The target is an archaeal homing endonuclease LAGLIDADG domain-containing protein.

Target sequence: MRYHRPDGSEDFVRRSNAITADMLTELQDKTQAAWLGALILADGECSYISFPGKGRQYFRARVRIGIYEREPVEKAAKLMGVSLMGPRKGRFEAEAQGSRAVAVLTQISPYIIGRKSGEALYIMQHGGSVSREVHSDFQQRFATLRRRQGKMAWEKRRAFHHNLP

Starting binder: MKREELIKASLDFVKSFAEEKKKILKEKDKAEFFVEIELLNPEYESDNSVALALKLRSDKGKVIYIPFFFQKLGNGIIEVDEVEEEEENQ

Backbone model:
């Protein structure tokens, strides 16, 4: 669907109900997919976000990275096909939502290991827009897992300090 | 593009969509629909995304909700996802 900008250019709201992994051509390269997967595992987020309104509430998938180093985020934005955002509070951000988030996860999920692996696969299974019930199940399922992994990381750090010579 | 420009472009898209939808519904349902557009989660801090809800209410009690999610891509194109949810209040 076409939209005329104030500068006279024609564009450019495009309906995206068929965004698929093959539209993310750079992520078909396994090296790039593995790089982005590792970045999301380390510093990123796979989640649903809420869009509350007066009458209805909507829940959308999101893949996001936000760190203060520009270059990794700029590359992530390019790989996801989105614009670089920021800096905001010193952080640069890149974010894909909805069907684009699912398409990104389709390519990078083999390289996301651990807690975020389950979140990524859940989002791929349930899609880019979900009901309140699905969103609630996601939160219950993965909030508990996050608490367990946080406790284990704290315990490993404490054990390390106790074992120093 | 500034977020304000993205919001304006998104609103223009939804307004145009709403006018076409009203024509279709007037023929199909023999009813006039009133349009309301709401910015969803206005405190969501994103320079590149906007969420709008279109509400179409008829004088016969039918209500249609259509959310639109806009994302500005790296190439300057504004991508839109439409997720149609229908509820009737008759």
């Amino acid at each position: 669907m076409r939209y005329h900008r104030p500068d006279g250019s024609e564009d450019f709201v495009r309906r995206s109900n068929a965004i698929t992994a093959d539209m993310l051509t750079e992520l078909q390269d396994k090296t790039q997919a593995a790089w982005l997967g590792a970045l999301i595992l380390a510093d990123g987020e796979c989640s649903y976000i809420s869009f509350p309104g007066k009458g209805r509430q909507y829940f959308r998938a999101r893949v996001r990275i936000g760190i203060y180093e520009r270059e990794p985020v700029e590359k992530a934005a390019k790989l996801m096909g989105v614009s670089l955002m920021g800096p905001r509070k010193g952080r640069f951000e890149a974010e894909a939502q909805g069907s684009r988030a699912v398409a990104v996860l389709t390519q990078i999920s083999p390289y996301i290991i651990g807690r975020k692996s389950g979140e990524a696969l859940y989002i791929m299974q349930h899609g880019g827009s979900v009901s309140r019930e699905v969103h609630s199940d996601f939160q219950q399922r993965f909030a508990t897992l996050r608490r367990r992994q946080g406790k284990m990381a704290w315990e490993k750090r404490r054990a390390f300090h106790h074992n120093l010579p | 593009m500034k977020r304000e420009e993205l919001i304006k472009a998104s609103l223009d898209f939804v307004k145009s969509f709403a006018e076409e939808k009203k024509k279709i519904l007037k023929e199909k349902d023999k009813a006039e629909f009133f349009v309301e557009i709401e910015l969803l989660n206005p405190e969501y801090e994103s320079d590149n995304s906007v969420a709008l809800a279109l509400k179409l209410r008829s004088d016969k009690g039918k209500v249609i909700y259509i959310p639109f999610f806009f994302q500005k891509l790296g190439n300057g194109i504004i991508e839109v996802d439409e997720v149609e949810e229908e509820e009737e209040n008759q």

All structures and effects described here come from computational predictions, not from measurements.

## Mutant 1

How does F69Y + I78L + E82R + E87I compare with the starting binder?

Result: It is predicted to impair binding. Binder position 82 loses its salt bridge to target Arg15, and the new arginine may be repelled there. The binder's Tyr69 keeps target Phe51 and Arg60 but loses Tyr58, while its Leu78 preserves the old contacts and Ile87 makes no lasting ones.

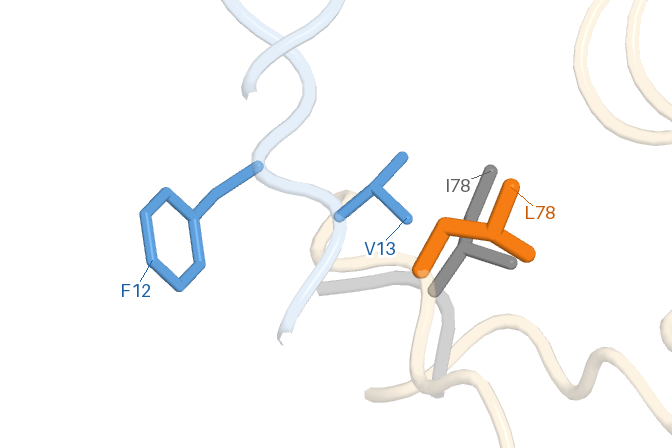
I78L beside target Phe12 and Val13, with the old side chain gray, the new one orange and target residues blue. The close-ups each come from a single predicted structure, whose polar contacts are dashed; a bond that most other predictions lack is treated as absent in the text.

## Mutant 2

What does E45D + P67F do?

Result: The modelled interaction gets much weaker. In a binder loop, the shorter Asp45 keeps the salt bridge to target Arg88 but loses the packing and backbone hydrogen bond. Binder Phe67 touches target Tyr58, as proline did. Its larger ring may fit poorly, though the contacts do not explain so large a drop.

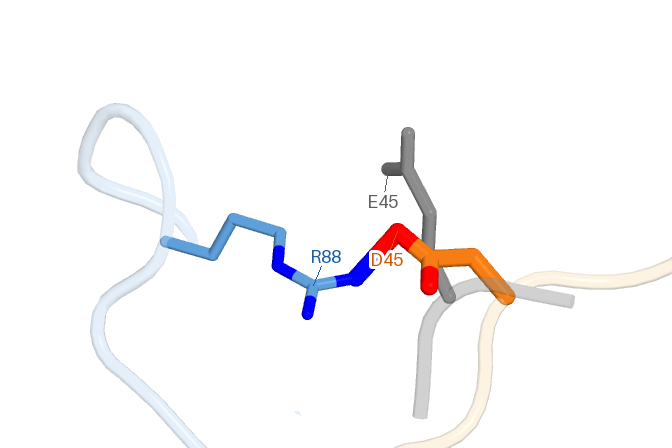
E45D beside target Arg88.

## Mutant 3

What happens with N48D + E87Q?

Result: Predicted binding hardly changes. The binder's loop residue 48 still rests on target Met85 but loses its hydrogen bond to the backbone of Ser83, suggesting that this bond is dispensable. Binder position 87 stays out of steady contact. The starting design remains the running best.

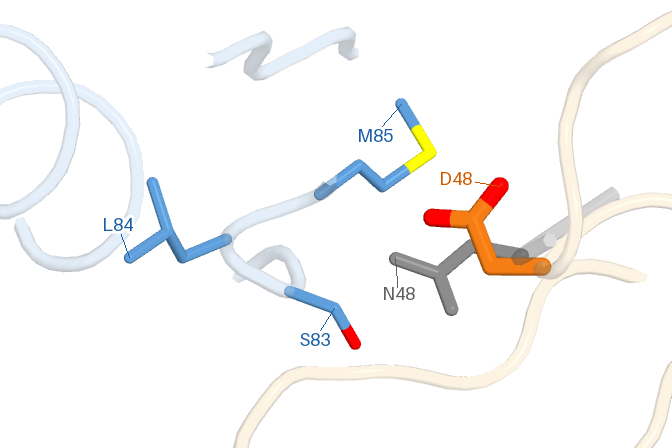
N48D with target Ser83, Leu84 and Met85.

## Mutant 4

How does L40D + Y44F + F69V + V80I fare?

Result: It ranks far lower, and the binder cannot be placed reliably. Binder Leu40 and Phe69 had both packed against target Phe51 and Tyr58, a patch probably ill served by a charge and a smaller side chain. Binder Tyr44 also loses the hydroxyl suited to bonding with target Arg62, Glu95 and Gln97, and V80I adds bulk by target Val13. No substitution can be singled out.

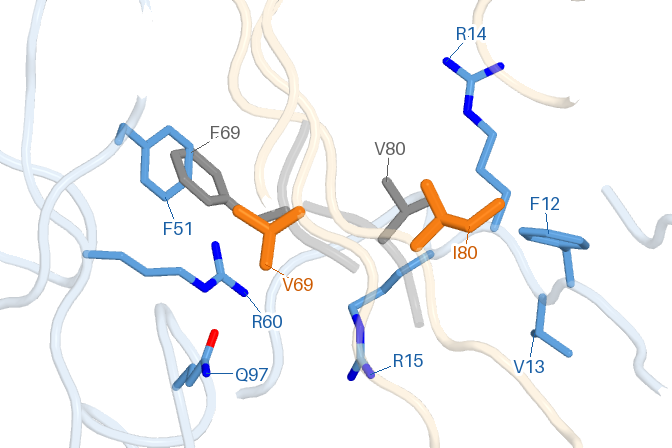
V80I and F69V near target Val13, Arg14, Phe51 and Arg60.

## Mutant 5

What is the effect of D47E + P67E + L73G + E79A?

Result: The set is predicted to destabilize the complex greatly, leaving its arrangement uncertain. It removes the binder side chains that packed on target Tyr58 (Pro67), packed on Arg100 (Leu73) and formed a salt bridge with Arg100 (Glu79). Glycine may also loosen the binder's strand. Binder Asp47 had only grazed the target.

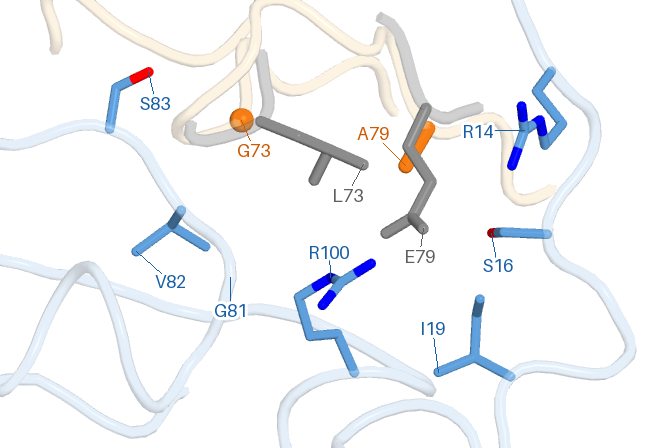
L73G and E79A, overlaid on the earlier design's pose, near target Ser16, Ser83 and Arg100.

## Mutant 6

Does A9M + F69Y change the picture?

Result: It ranks about level with the running best and is not kept. On the binder's helix, Met9 reaches target Arg5, Asp11 and Phe12, where alanine touched Tyr3. Binder Tyr69 again loses target Tyr58, which binder Ala53 now contacts. Tyrosine at 69 thus seems tolerable, and an unlikely sole cause of mutant 1's decline.

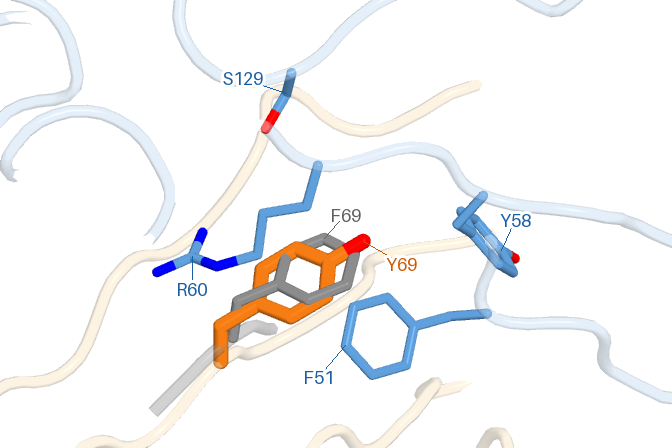
F69Y among target Phe51, Tyr58, Arg60 and Ser129.

## Mutant 7

Where does E38Y + F69S + E79H + V80E land?

Result: It is a far poorer predicted binder, with no dependable docked position. The binder gives up Glu38, which hydrogen-bonded to the backbone of target Lys54, along with the ring at 69 and the acid facing target Arg100. A charge also replaces binder Val80 against target Val13. Any of these could contribute.

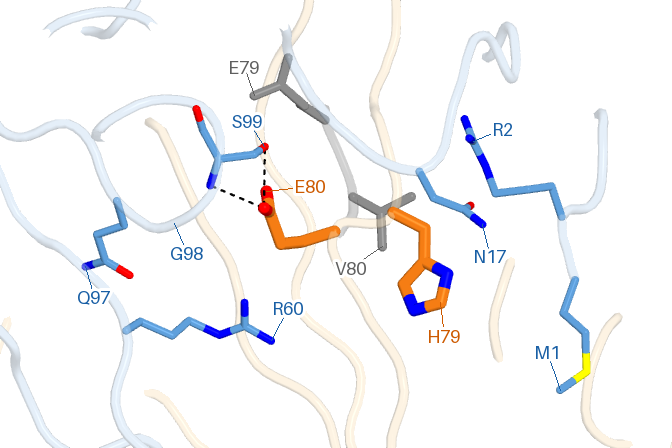
V80E and E79H with target Asn17, Arg60, Gln97 and Ser99.

## Mutant 8

What comes of Y65W + G74Y?

Result: The pair is predicted to improve binding. Binder Trp65 keeps the contact with target Arg56 and extends to Gly55. In a binder loop, Tyr74 retains glycine's backbone hydrogen bond to target Gly81 and adds packing against Lys78, Gly81 and Val82. Both larger side chains plausibly cover more surface, though their shares cannot be separated. This becomes the running best.

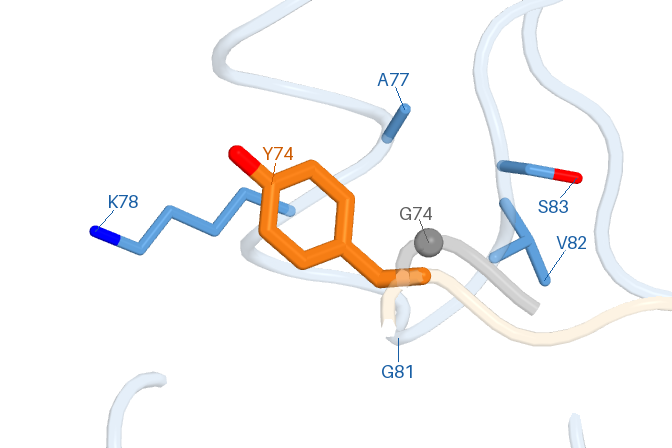
G74Y beside target Lys78, Gly81 and Val82.

## Mutant 9

On this new background, what does N41D + I78L do?

Result: The modelled interaction is about as strong as before, so neither substitution is kept. Binder Asp41 stays against target Phe51 and Pro52 but loses asparagine's hydrogen bond to the Ser50 backbone. Binder Ile78 only brushes the target in the running best, whereas leucine pairs its backbone with target Asp11 and Val13 and packs on Phe12. The gains and losses may offset each other.

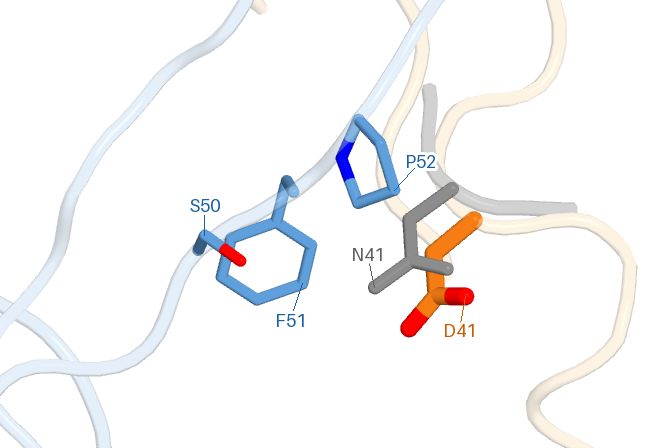
N41D with target Ser50, Phe51 and Pro52.

## Mutant 10

How does F13Y + E88G compare?

Result: Its rank is essentially unchanged. Binder Tyr13 packs on target Phe12 and hydrogen-bonds to Arg14, where phenylalanine had no stable contact in the running best. Glycine at binder position 88 gives up only a glancing touch on target Arg56. Extra contacts need not mean better predicted binding, and the running best stands.

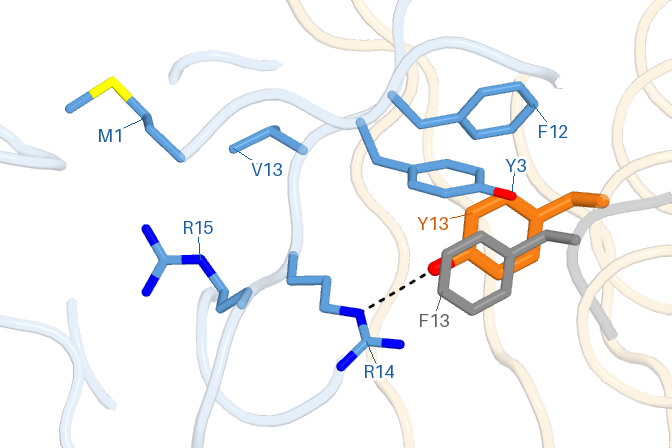
F13Y near target Phe12 and Arg14.

## Mutant 11

What about F13L + F69M + I78L + E82K?

Result: Predicted binding is greatly impaired. Binder Leu13 and Leu78 both pack on target Val13, and binder Met69 keeps phenylalanine's partners, although a flexible chain may fit them less well than a ring. Binder Lys82 puts a positive charge near target Arg15, echoing mutant 1. Elsewhere, binder Asn41 loses its hold on target Ser50 and Pro52. The cause remains unresolved.

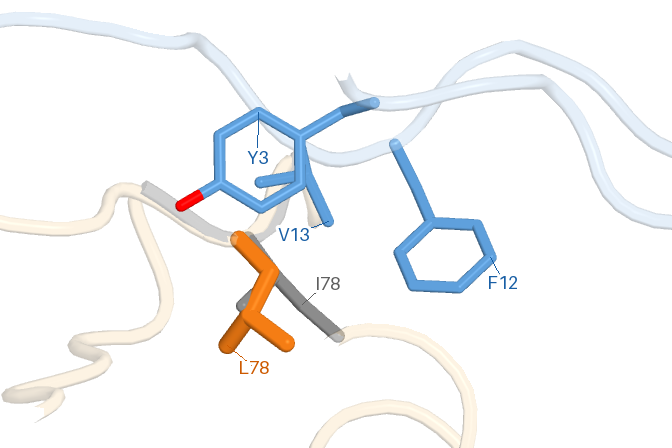
I78L with target Tyr3, Phe12 and Val13.

## Mutant 12

How does the complex respond to E45M + E82D?

Result: Its predicted stability stays about the same, and the pair is not kept. Binder Met45 largely lets go of target Arg88, while binder Asp82 gains a salt bridge to target Arg14. Unless that gain masks the loss, Glu45 is not essential, which casts more suspicion on P67F in mutant 2.

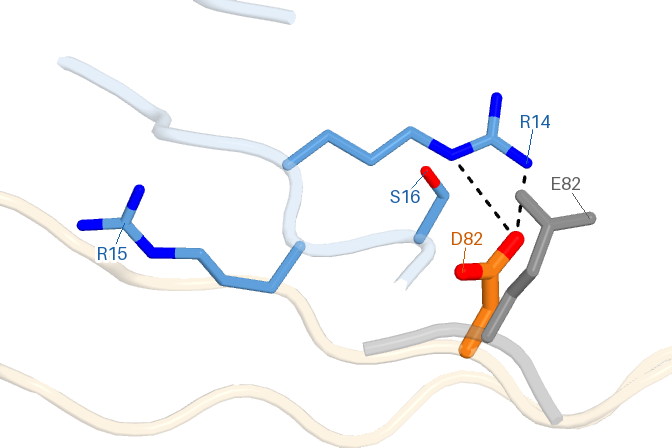
E82D near target Arg14, Arg15 and Ser16.

## Mutant 13

What does L39E + K72V + E79D + D81E bring?

Result: This is a better predicted binder, and it becomes the running best. The longer binder Glu81 keeps the salt bridge to target Arg60 and reaches Ser99, hydrogen-bonding to its side chain and backbone. Binder Val72, a good strand former, retains the backbone bonds to target Ser83 and adds packing. Binder Asp79 still pairs with target Arg100, and binder Glu39 has no steady partner. Positions 72 and 81 are plausible sources of the gain, but neither is tested alone.

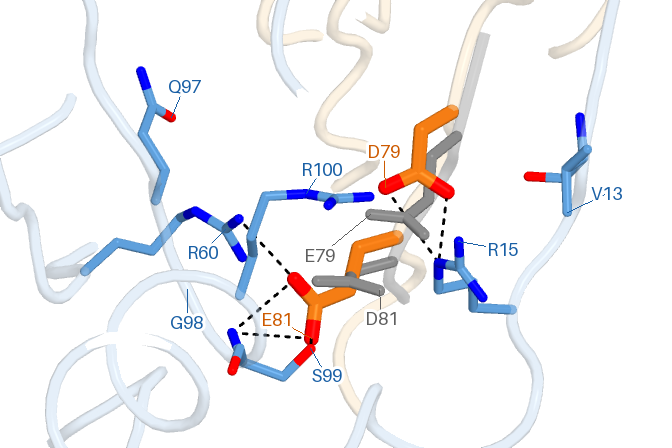
D81E and E79D with target Arg60, Ser99 and Arg100.

## Mutant 14

What follows from S49V + D79E?

Result: The ranking barely moves, leaving the running best in place. Binder Val49 packs on target Phe51 and Gln97, where serine made little contact. The restored binder Glu79 forms salt bridges to target Arg15 as well as Arg100. Either acid appears to serve at this position.

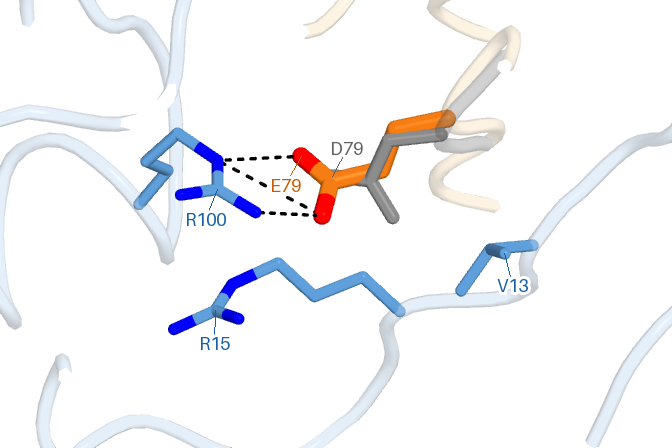
D79E near target Val13, Arg15 and Arg100.

## Mutant 15

How does F13Y + E45Q + F69I + V83E perform?

Result: The modelled interaction gets weaker. Binder Ile69 keeps target Arg60 but loses Phe51 and Tyr58, and binder Gln45 slips away from target Arg88. This comes despite binder Tyr13 adding target Met1 and Val13, and binder Glu83 bonding to target Arg60 and Ser129. Since F13Y and a neutral residue at 45 were tolerated earlier, the lost ring is a reasonable suspect, though V83E could also matter.

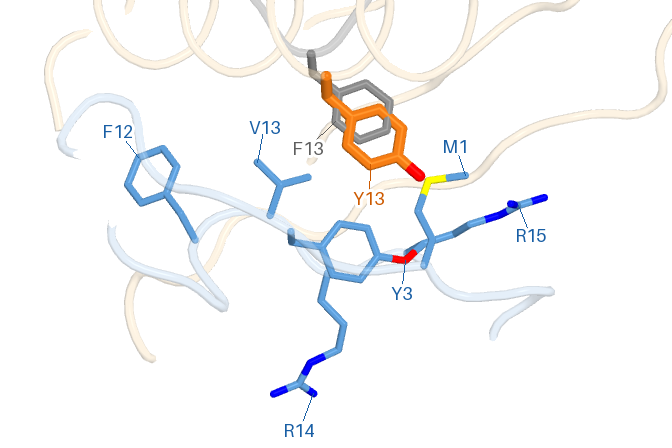
F13Y near target Met1, Tyr3 and Val13.

## The final design

The best design overall is mutant 13, which carries L39E + Y65W + K72V + G74Y + E79D + D81E. It ranks higher than the start, and its interface is predicted with confidence.

Final sequence: MKREELIKASLDFVKSFAEEKKKILKEKDKAEFFVEIEELNPEYESDNSVALALKLRSDKGKVIWIPFFFQVLYNGIIDVEEVEEEEENQ

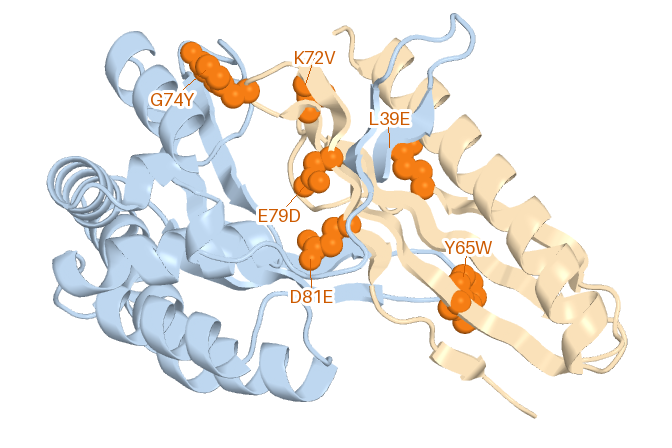
The final complex, with the target pale blue, the binder pale orange and side chains that differ from the start as orange spheres.

## What this target wants

The predictions favor hydrophobic cover for target Phe51 and Tyr58, supplied by binder Leu40, Pro67 and an aromatic ring at 69. They also favor large aromatics at binder positions 65, against target Gly55 and Arg56, and 74, against target Lys78 and Gly81. Binder Val72 pairs its backbone with target Ser83, Val80 packs on target Val13 and Arg14, and Tyr44 hydrogen-bonds to target Glu95.

The target's arginines appear to suit acidic partners: aspartate or glutamate at binder position 79 for Arg100, and glutamate at 81 to span Arg60 and Ser99.

The predictions argue against a nonaromatic residue at binder position 69, a positive charge at 82, losing the acid at 79, or replacing Pro67 or Val80. Every mutant with such a change ranks lower, but each also carries other substitutions, so these warnings are inferences.